The starting design is a nanobody directed at a PqqD family protein from Nocardiaceae.

Target sequence: MQLRSQDLAVSQLDDETVLLDLRKSSYISIKGSGVELVRLLSDNRSETDLVSALVAKFDVGEAQAATDVRQFLDGMRDRGLLDE

Starting nanobody sequence: EVQLVESGGGLVQPGGSLRLSCAASGRTSSLYRMGWFRQAPGKGRELVASIRWSDGRTYYPDSVEGRFTISRDNAKRMVYLQMNSLRAEDTAVYYCAANEAFDGKGGDSYWGQGTQVTVSS

Predicted complex (target, then binder):
């Protein structure tokens, strides 16, 4: 899975990522660990890749990282922001 | 249920200045960022300024850096865009926007109707 490549503008702010969904005109602010997840999703990644990255970067337990990734990805899917 | 109303658009000569205003009303307590976007004919909508509602931290893309300034008045629920040294390429419809933070849930966004800015001699 990866971030949708068409009609999506990405801007990196210091501690945030801003997405503009040009199809829906949605203005989305992402903070926290989601910033790293969006950065990684510039390439094709598995859910396991994302979980491992959060564990490595944020010193979070694997179970908590898996929960956070799943919730984030489900939210991204619901908004049509992923190519799978 | 946030309403955004822009004002201040118009016709201005190159090198001139214009100030846009955006009033927010409704359930504004959940807002995370407000910003200004623009869309020129035949182009995609682009971010030109953003401000974090809670602390006023700003962001500008390189194309407007040093010429545009976003500011807020939290008591009045207002956001402003001061545009200086305007150029023909700044001609666009300007939209005020606001959002809630997205963390897998939430992340609704709200838009004004747009206000035309035309930079022409």
């Amino acid at each position: 899975m990866q971030l949708r490549s068409q009609d999506l503008a990405v801007s990196q702010l210091d501690d945030e990522t801003v997405l503009l969904d040009l199809r829906k005109s949605s203005y989305i602010s992402i903070k926290g660990s989601g910033v790293e997840l969006v950065r990684l999703l510039s390439d094709n990644r598995s859910e396991t890749d994302l979980v491992s990255a959060l564990v490595a970067k944020f010193d979070v337990g694997e179970a908590q990282a898996a929960t956070d990734v799943r919730q984030f990805l489900d939210g991204m899917r619901d908004r049509g922001l992923l190519d799978e | 249920e946030v309403q955004l109303v822009e004002s201040g658009g118009g016709l201005v000569q190159p090198g001139g200045s214009l100030r846009l205003s955006c009033a927010a009303s409704g359930r504004t307590s959940s807002l995370y960022r407000m910003g200004w976007f623009r869309q020129a004919p035949g182009k995609g909508r682009e971010l030109v300024a953003s401000i974090r509602w809670s602390d006023g931290r700003t962001y500008y893309p390189d194309s407007v850096e040093g010429r545009f300034t976003i500011s807020r008045d939290n008591a009045k629920r207002m956001v402003y865009l001061q545009m200086n040294s305007l150029r023909a390429e700044d001609t666009a419809v300007y939209y005020c926007a606001a959002n809630e933070a997205f963390d897998g849930k939430g992340g609704d966004s709200y838009w004004g109707q747009g206000t035309q800015v035309t930079v022409s001699s």

Numbering runs sequentially along each chain, not by an antibody scheme. Nothing here is measured in a laboratory: every structure and every effect comes from computational prediction.

The nanobody lies across the target's strands, with its framework residues F37 and W111 against target L20 and Y27. Binder R33, R52 and R57 form salt bridges with the target's acidic run of D14, D15 and E16. CDR3 follows the target strand around S29 and reaches the helix bearing F72 and R79. Each trial mutates the best design so far, called the reference, and is judged against it.

## Trial 1: A101->D

For binding to the target, A101->D is predicted to be inconsequential. In CDR3, alanine rests against target K31, and aspartate turns that contact into a salt bridge. Binder F102 meanwhile loses its backbone hydrogen bond with target S29, which may offset the gain. The reference keeps A101.

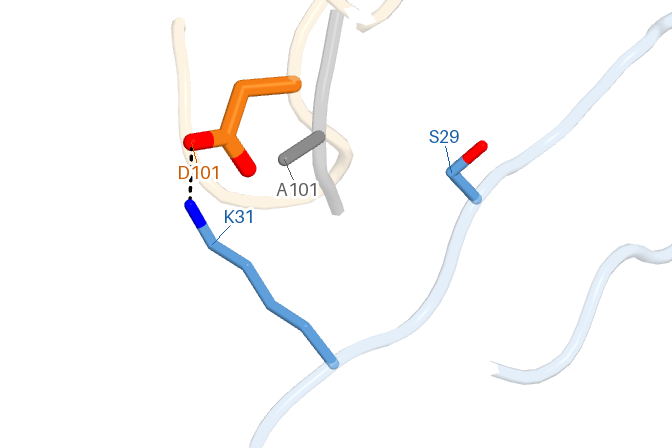
A101->D, with the old side chain in gray, the new one in orange, and target S29 and K31 in blue. Each close-up shows one of several predicted models, with close polar atoms joined by dashes; the discussion ignores those that don't recur across predictions.

## Trial 2: Y32->H

If Y32->H is introduced, binding is expected to improve. This CDR1 tyrosine hydrogen-bonds to target E16 and touches E16, S29 and K31, whereas histidine keeps only the E16 interactions. Elsewhere, binder R57 and K105 settle against target D14 and Q71, while binder S109 leaves target S26. The smaller ring may let the loops seat better. H32 enters the reference.

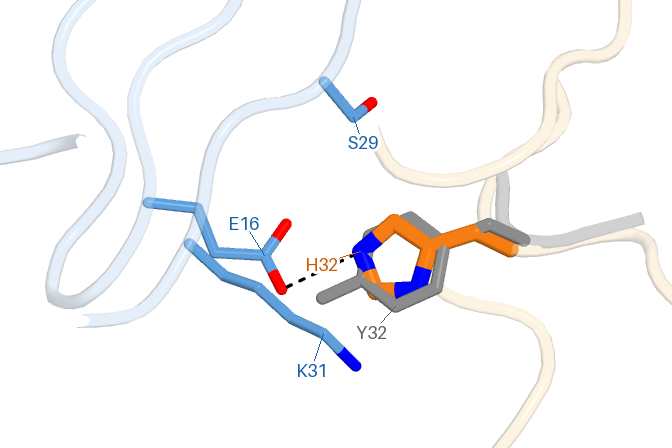
Y32->H beside target E16, S29 and K31.

## Trial 3: G106->A

Following G106->A, the complex shows impaired binding in the prediction. The glycine backbone in CDR3 hydrogen-bonds to target R79, but alanine only grazes that residue and nothing new compensates. A looser hold on R79 is a possible cause. The mutation is dropped.

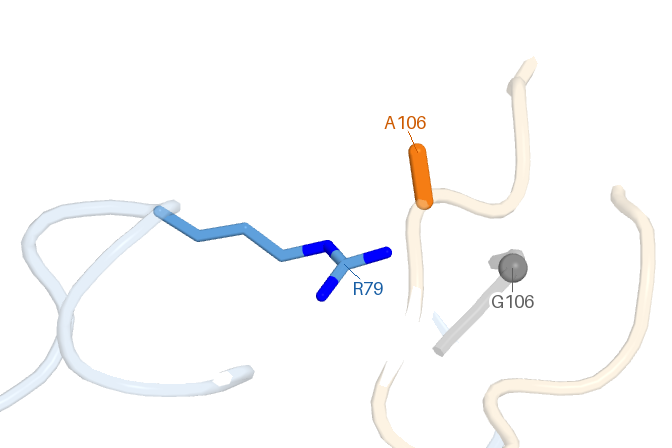
G106->A beside target R79.

## Trial 4: A101->L

A101->L leaves the nanobody about as good a binder, as modelled. Leucine extends alanine's contact with target K31 to S29 and I30. Since neither added charge nor added bulk changes much, this position appears tolerant. Alanine stays.

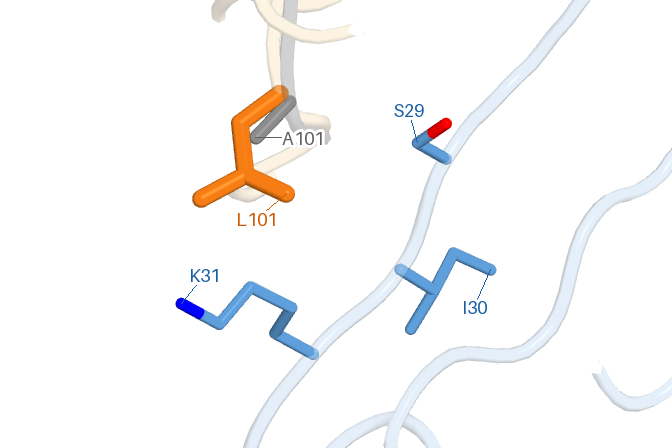
A101->L with target S29, I30 and K31.

## Trial 5: S109->F

For predicted binding, S109->F makes little difference. The CDR3 serine touches target Y27 and hydrogen-bonds to its backbone. Phenylalanine gives up that bond and lies against target S26 and Y27, while binder S50 also loses its bond to Y27. Broader packing may balance the polar losses. The reference is unchanged.

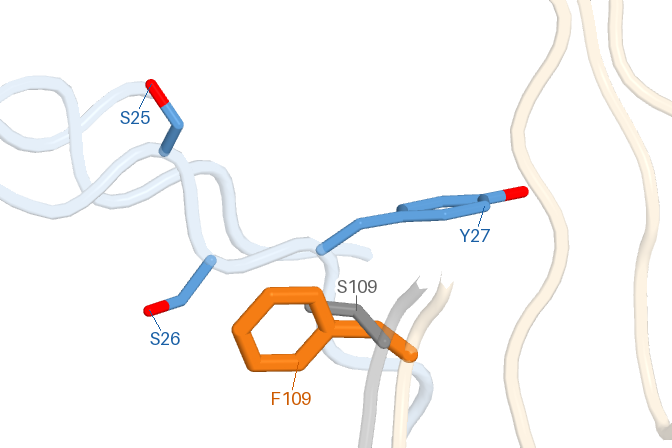
S109->F with target S25, S26 and Y27.

## Trial 6: N99->E

If N99->E is introduced, binding is expected to weaken sharply. This CDR3 asparagine hydrogen-bonds to target S29 and to the backbone of Y27. Glutamate lies along target Y27, I28 and S29 and still bonds to S29, but the Y27 backbone bond disappears, as does binder S50's bond to Y27. An amide can both donate and accept hydrogen bonds, whereas a carboxylate only accepts, which may suit this strand poorly. N99 is retained.

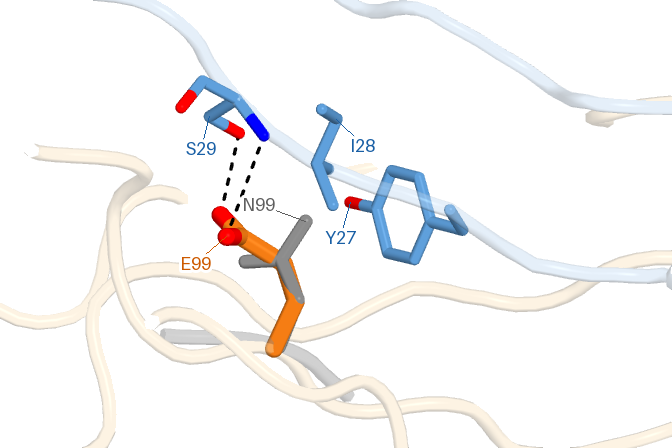
N99->E with target Y27, I28 and S29.

## Trial 7: N99->M

Following N99->M, the modelled complex shows severely impaired binding. Methionine covers target Y27, I28 and S29 but makes none of asparagine's hydrogen bonds, and binder D103 loses its backbone bond to target Q71. Together with the glutamate result, this suggests that a longer side chain's contacts cannot replace a well-placed amide. The mutation is discarded.

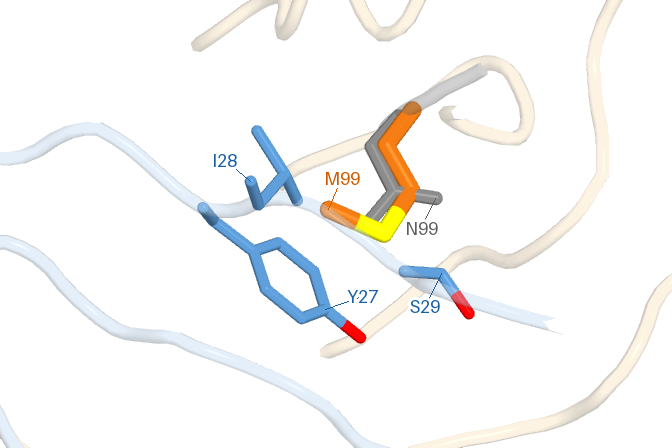
N99->M with target Y27, I28 and S29.

## Trial 8: G35->I

G35->I leaves the nanobody a stronger predicted binder. Glycine at this CDR1 position hardly reaches target Y27, while isoleucine fits against both V18 and Y27, probably filling a hydrophobic gap. The backbones of binder R33, A98 and N99 gain hydrogen bonds to Y27, although binder S50 loses its own and binder R57 no longer packs against target D14. I35 is carried forward.

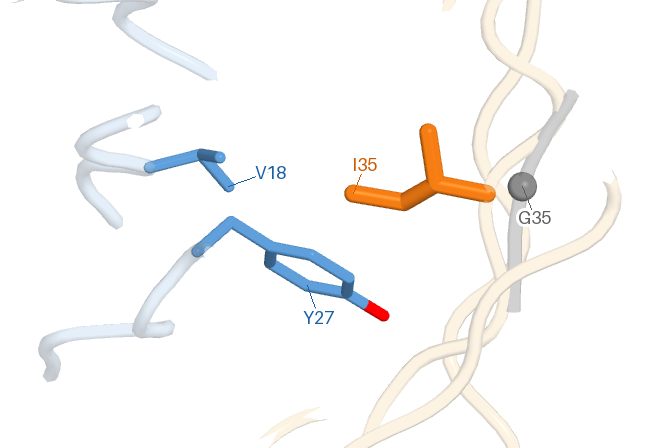
G35->I beside target V18 and Y27.

## Trial 9: G104->R

For binding to the target, G104->R is computed to be harmful. The CDR3 glycine skims the target helix at Q71, F72 and G75. Arginine contacts target Q71 and forms a salt bridge with D74, but hydrogen bonds are lost from binder N99 to the target Y27 backbone and from binder D103 to Q71. Making room for arginine seems to disturb the loop. G104 stays.

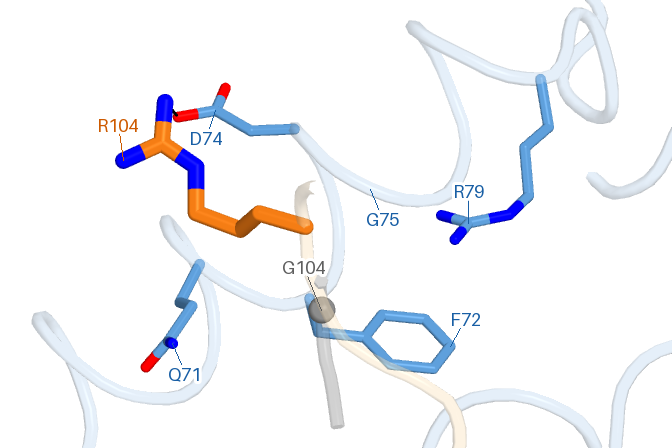
G104->R with target Q71, F72, D74, G75 and R79.

## Trial 10: R33->K

If R33->K is introduced, binding is predicted to stay about the same. Lysine preserves this CDR1 position's salt bridge with target E16 and its contact with L13. It also reaches target V18 and S29, but loses the backbone bond to Y27. Either positive side chain appears adequate, and the reference keeps arginine.

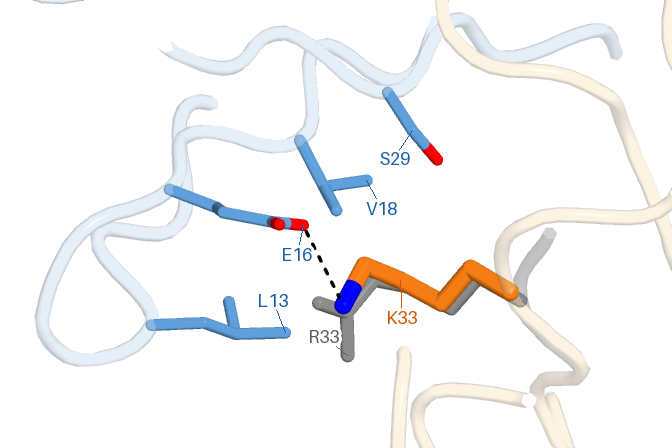
R33->K with target L13, E16, V18 and S29.

## Trial 11: A97->I

Following A97->I, the complex shows far poorer computed binding. The CDR3 alanine sits against target Y27 and hydrogen-bonds to it through its own backbone. Isoleucine still touches Y27, but that bond vanishes along with those from binder R33 and A98, and binder I35 parts from target V18. The branched side chain probably crowds the space around Y27. Alanine is retained.

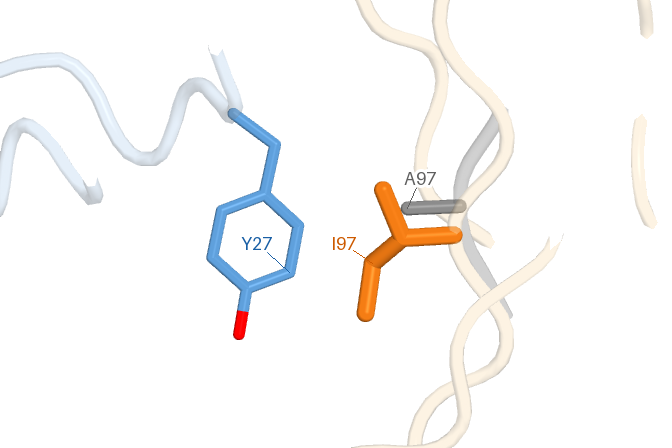
A97->I beside target Y27.

## Trial 12: G104->L

G104->L leaves the nanobody a much weaker binder in the prediction. Leucine turns glycine's glancing approach to the helix into firm contact with target F72. However, binder N99 and F102 lose their bonds to the target backbone at Y27 and S29, and binder A101 leaves target K31. As with arginine, bulk here seems to spoil the pairing of CDR3 with the strand. The reference is unchanged.

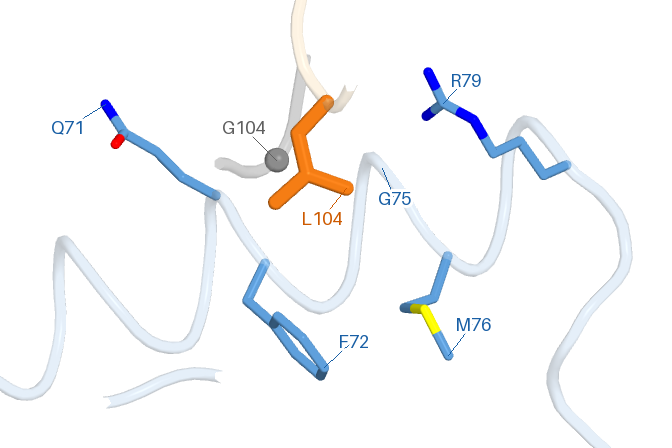
G104->L with target Q71, F72, G75, M76 and R79.

## Trial 13: S50->K

For predicted binding, S50->K is very harmful. In the reference, this CDR2 serine only brushes target L13. With lysine, the nanobody cannot be placed reliably on the target, so there are no new contacts to interpret. A long, charged side chain may simply not fit. S50 stays.

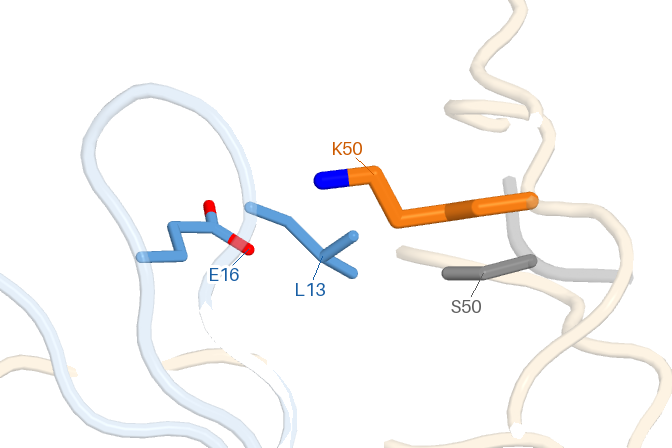
S50->K with target L13 and E16.

## Trial 14: G106->S

If G106->S is introduced, binding is expected to improve. Like alanine, serine loses glycine's backbone bond to target R79 and scarcely contacts it. This time, however, the backbone of binder K105 bonds to R79, and binder N99 gains a bond to target Y27. These replacements may explain why the two small residues fare differently. S106 joins the reference.

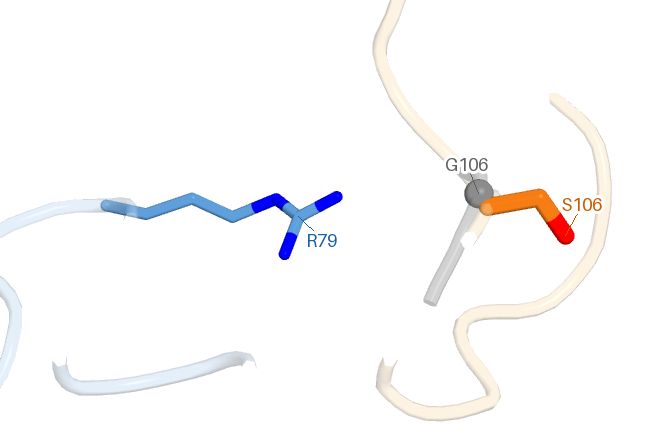
G106->S beside target R79.

## Trial 15: W53->T

Following W53->T, the modelled complex shows improved binding. Neither residue at this CDR2 position makes a lasting contact with the target. Binder R33 newly touches target S29, but the contacts do not really explain the gain. T53 is carried forward.

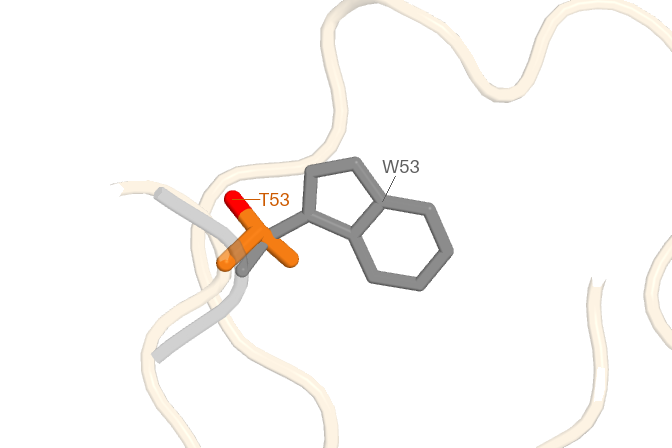
W53->T, with no target residue near enough to be drawn.

## Trial 16: R52->N

R52->N leaves the nanobody a far weaker predicted binder. The CDR2 arginine forms salt bridges with target D15 and E16, while the short, neutral asparagine hardly reaches E16. Binder R57 picks up a bridge to D15, but binder N99 loses its bond to the target Y27 backbone. Lost charge and reach at the acidic patch are the likely cause. R52 is retained.

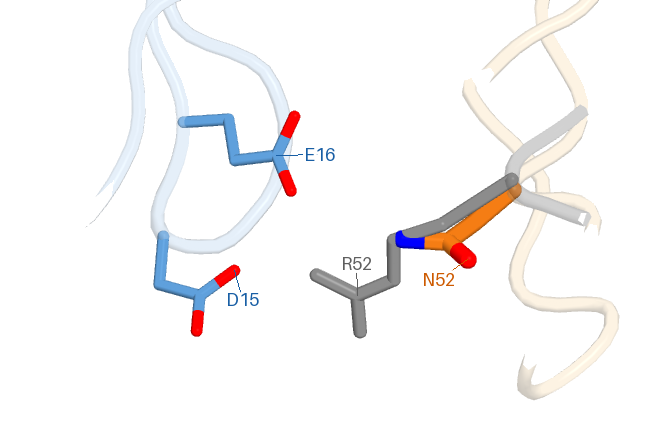
R52->N beside target D15 and E16.

## The resulting design

The best design is Y32->H + G35->I + W53->T + G106->S. It is predicted to bind far better than the starting nanobody, and its interface is modelled with confidence.

Final sequence: EVQLVESGGGLVQPGGSLRLSCAASGRTSSLHRMIWFRQAPGKGRELVASIRTSDGRTYYPDSVEGRFTISRDNAKRMVYLQMNSLRAEDTAVYYCAANEAFDGKSGDSYWGQGTQVTVSS

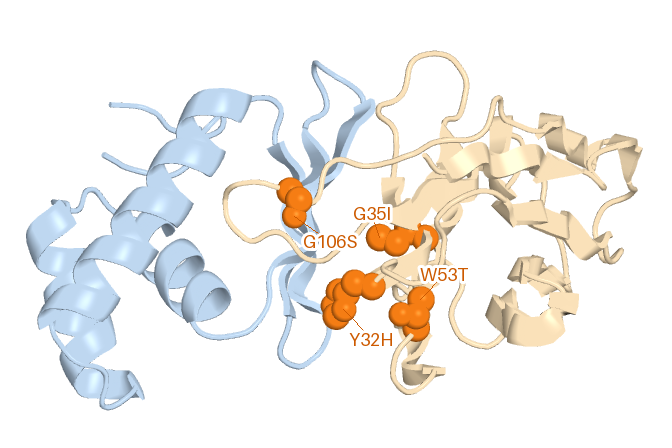
The whole final complex, with the target in pale blue, the binder in pale orange, and side chains that differ from the start as orange spheres.

## What this target wants

The predictions favor a snug enclosure for target Y27: a hydrophobic residue at binder position 35, a small one at 97 and asparagine at 99, with F37 and W111 alongside. Binder F102 spans the target's strand and helix, although none of these three aromatic residues is varied here. The target's acidic patch favors positive charge, with arginine at binder position 52 and either arginine or lysine at 33.

Elsewhere on the binder, the predictions prefer histidine to tyrosine at 32, threonine to tryptophan at 53, and serine to glycine or alanine at 106. Positions 101 and 109 tolerate the substitutions tried without benefit. The changes to avoid are bulk at 97 or 104, lysine at 50, loss of the arginine at 52 and loss of the amide at 99. A new salt bridge or hydrophobic contact tends not to help predicted binding when it costs CDR3 its hydrogen bonds to the target strand.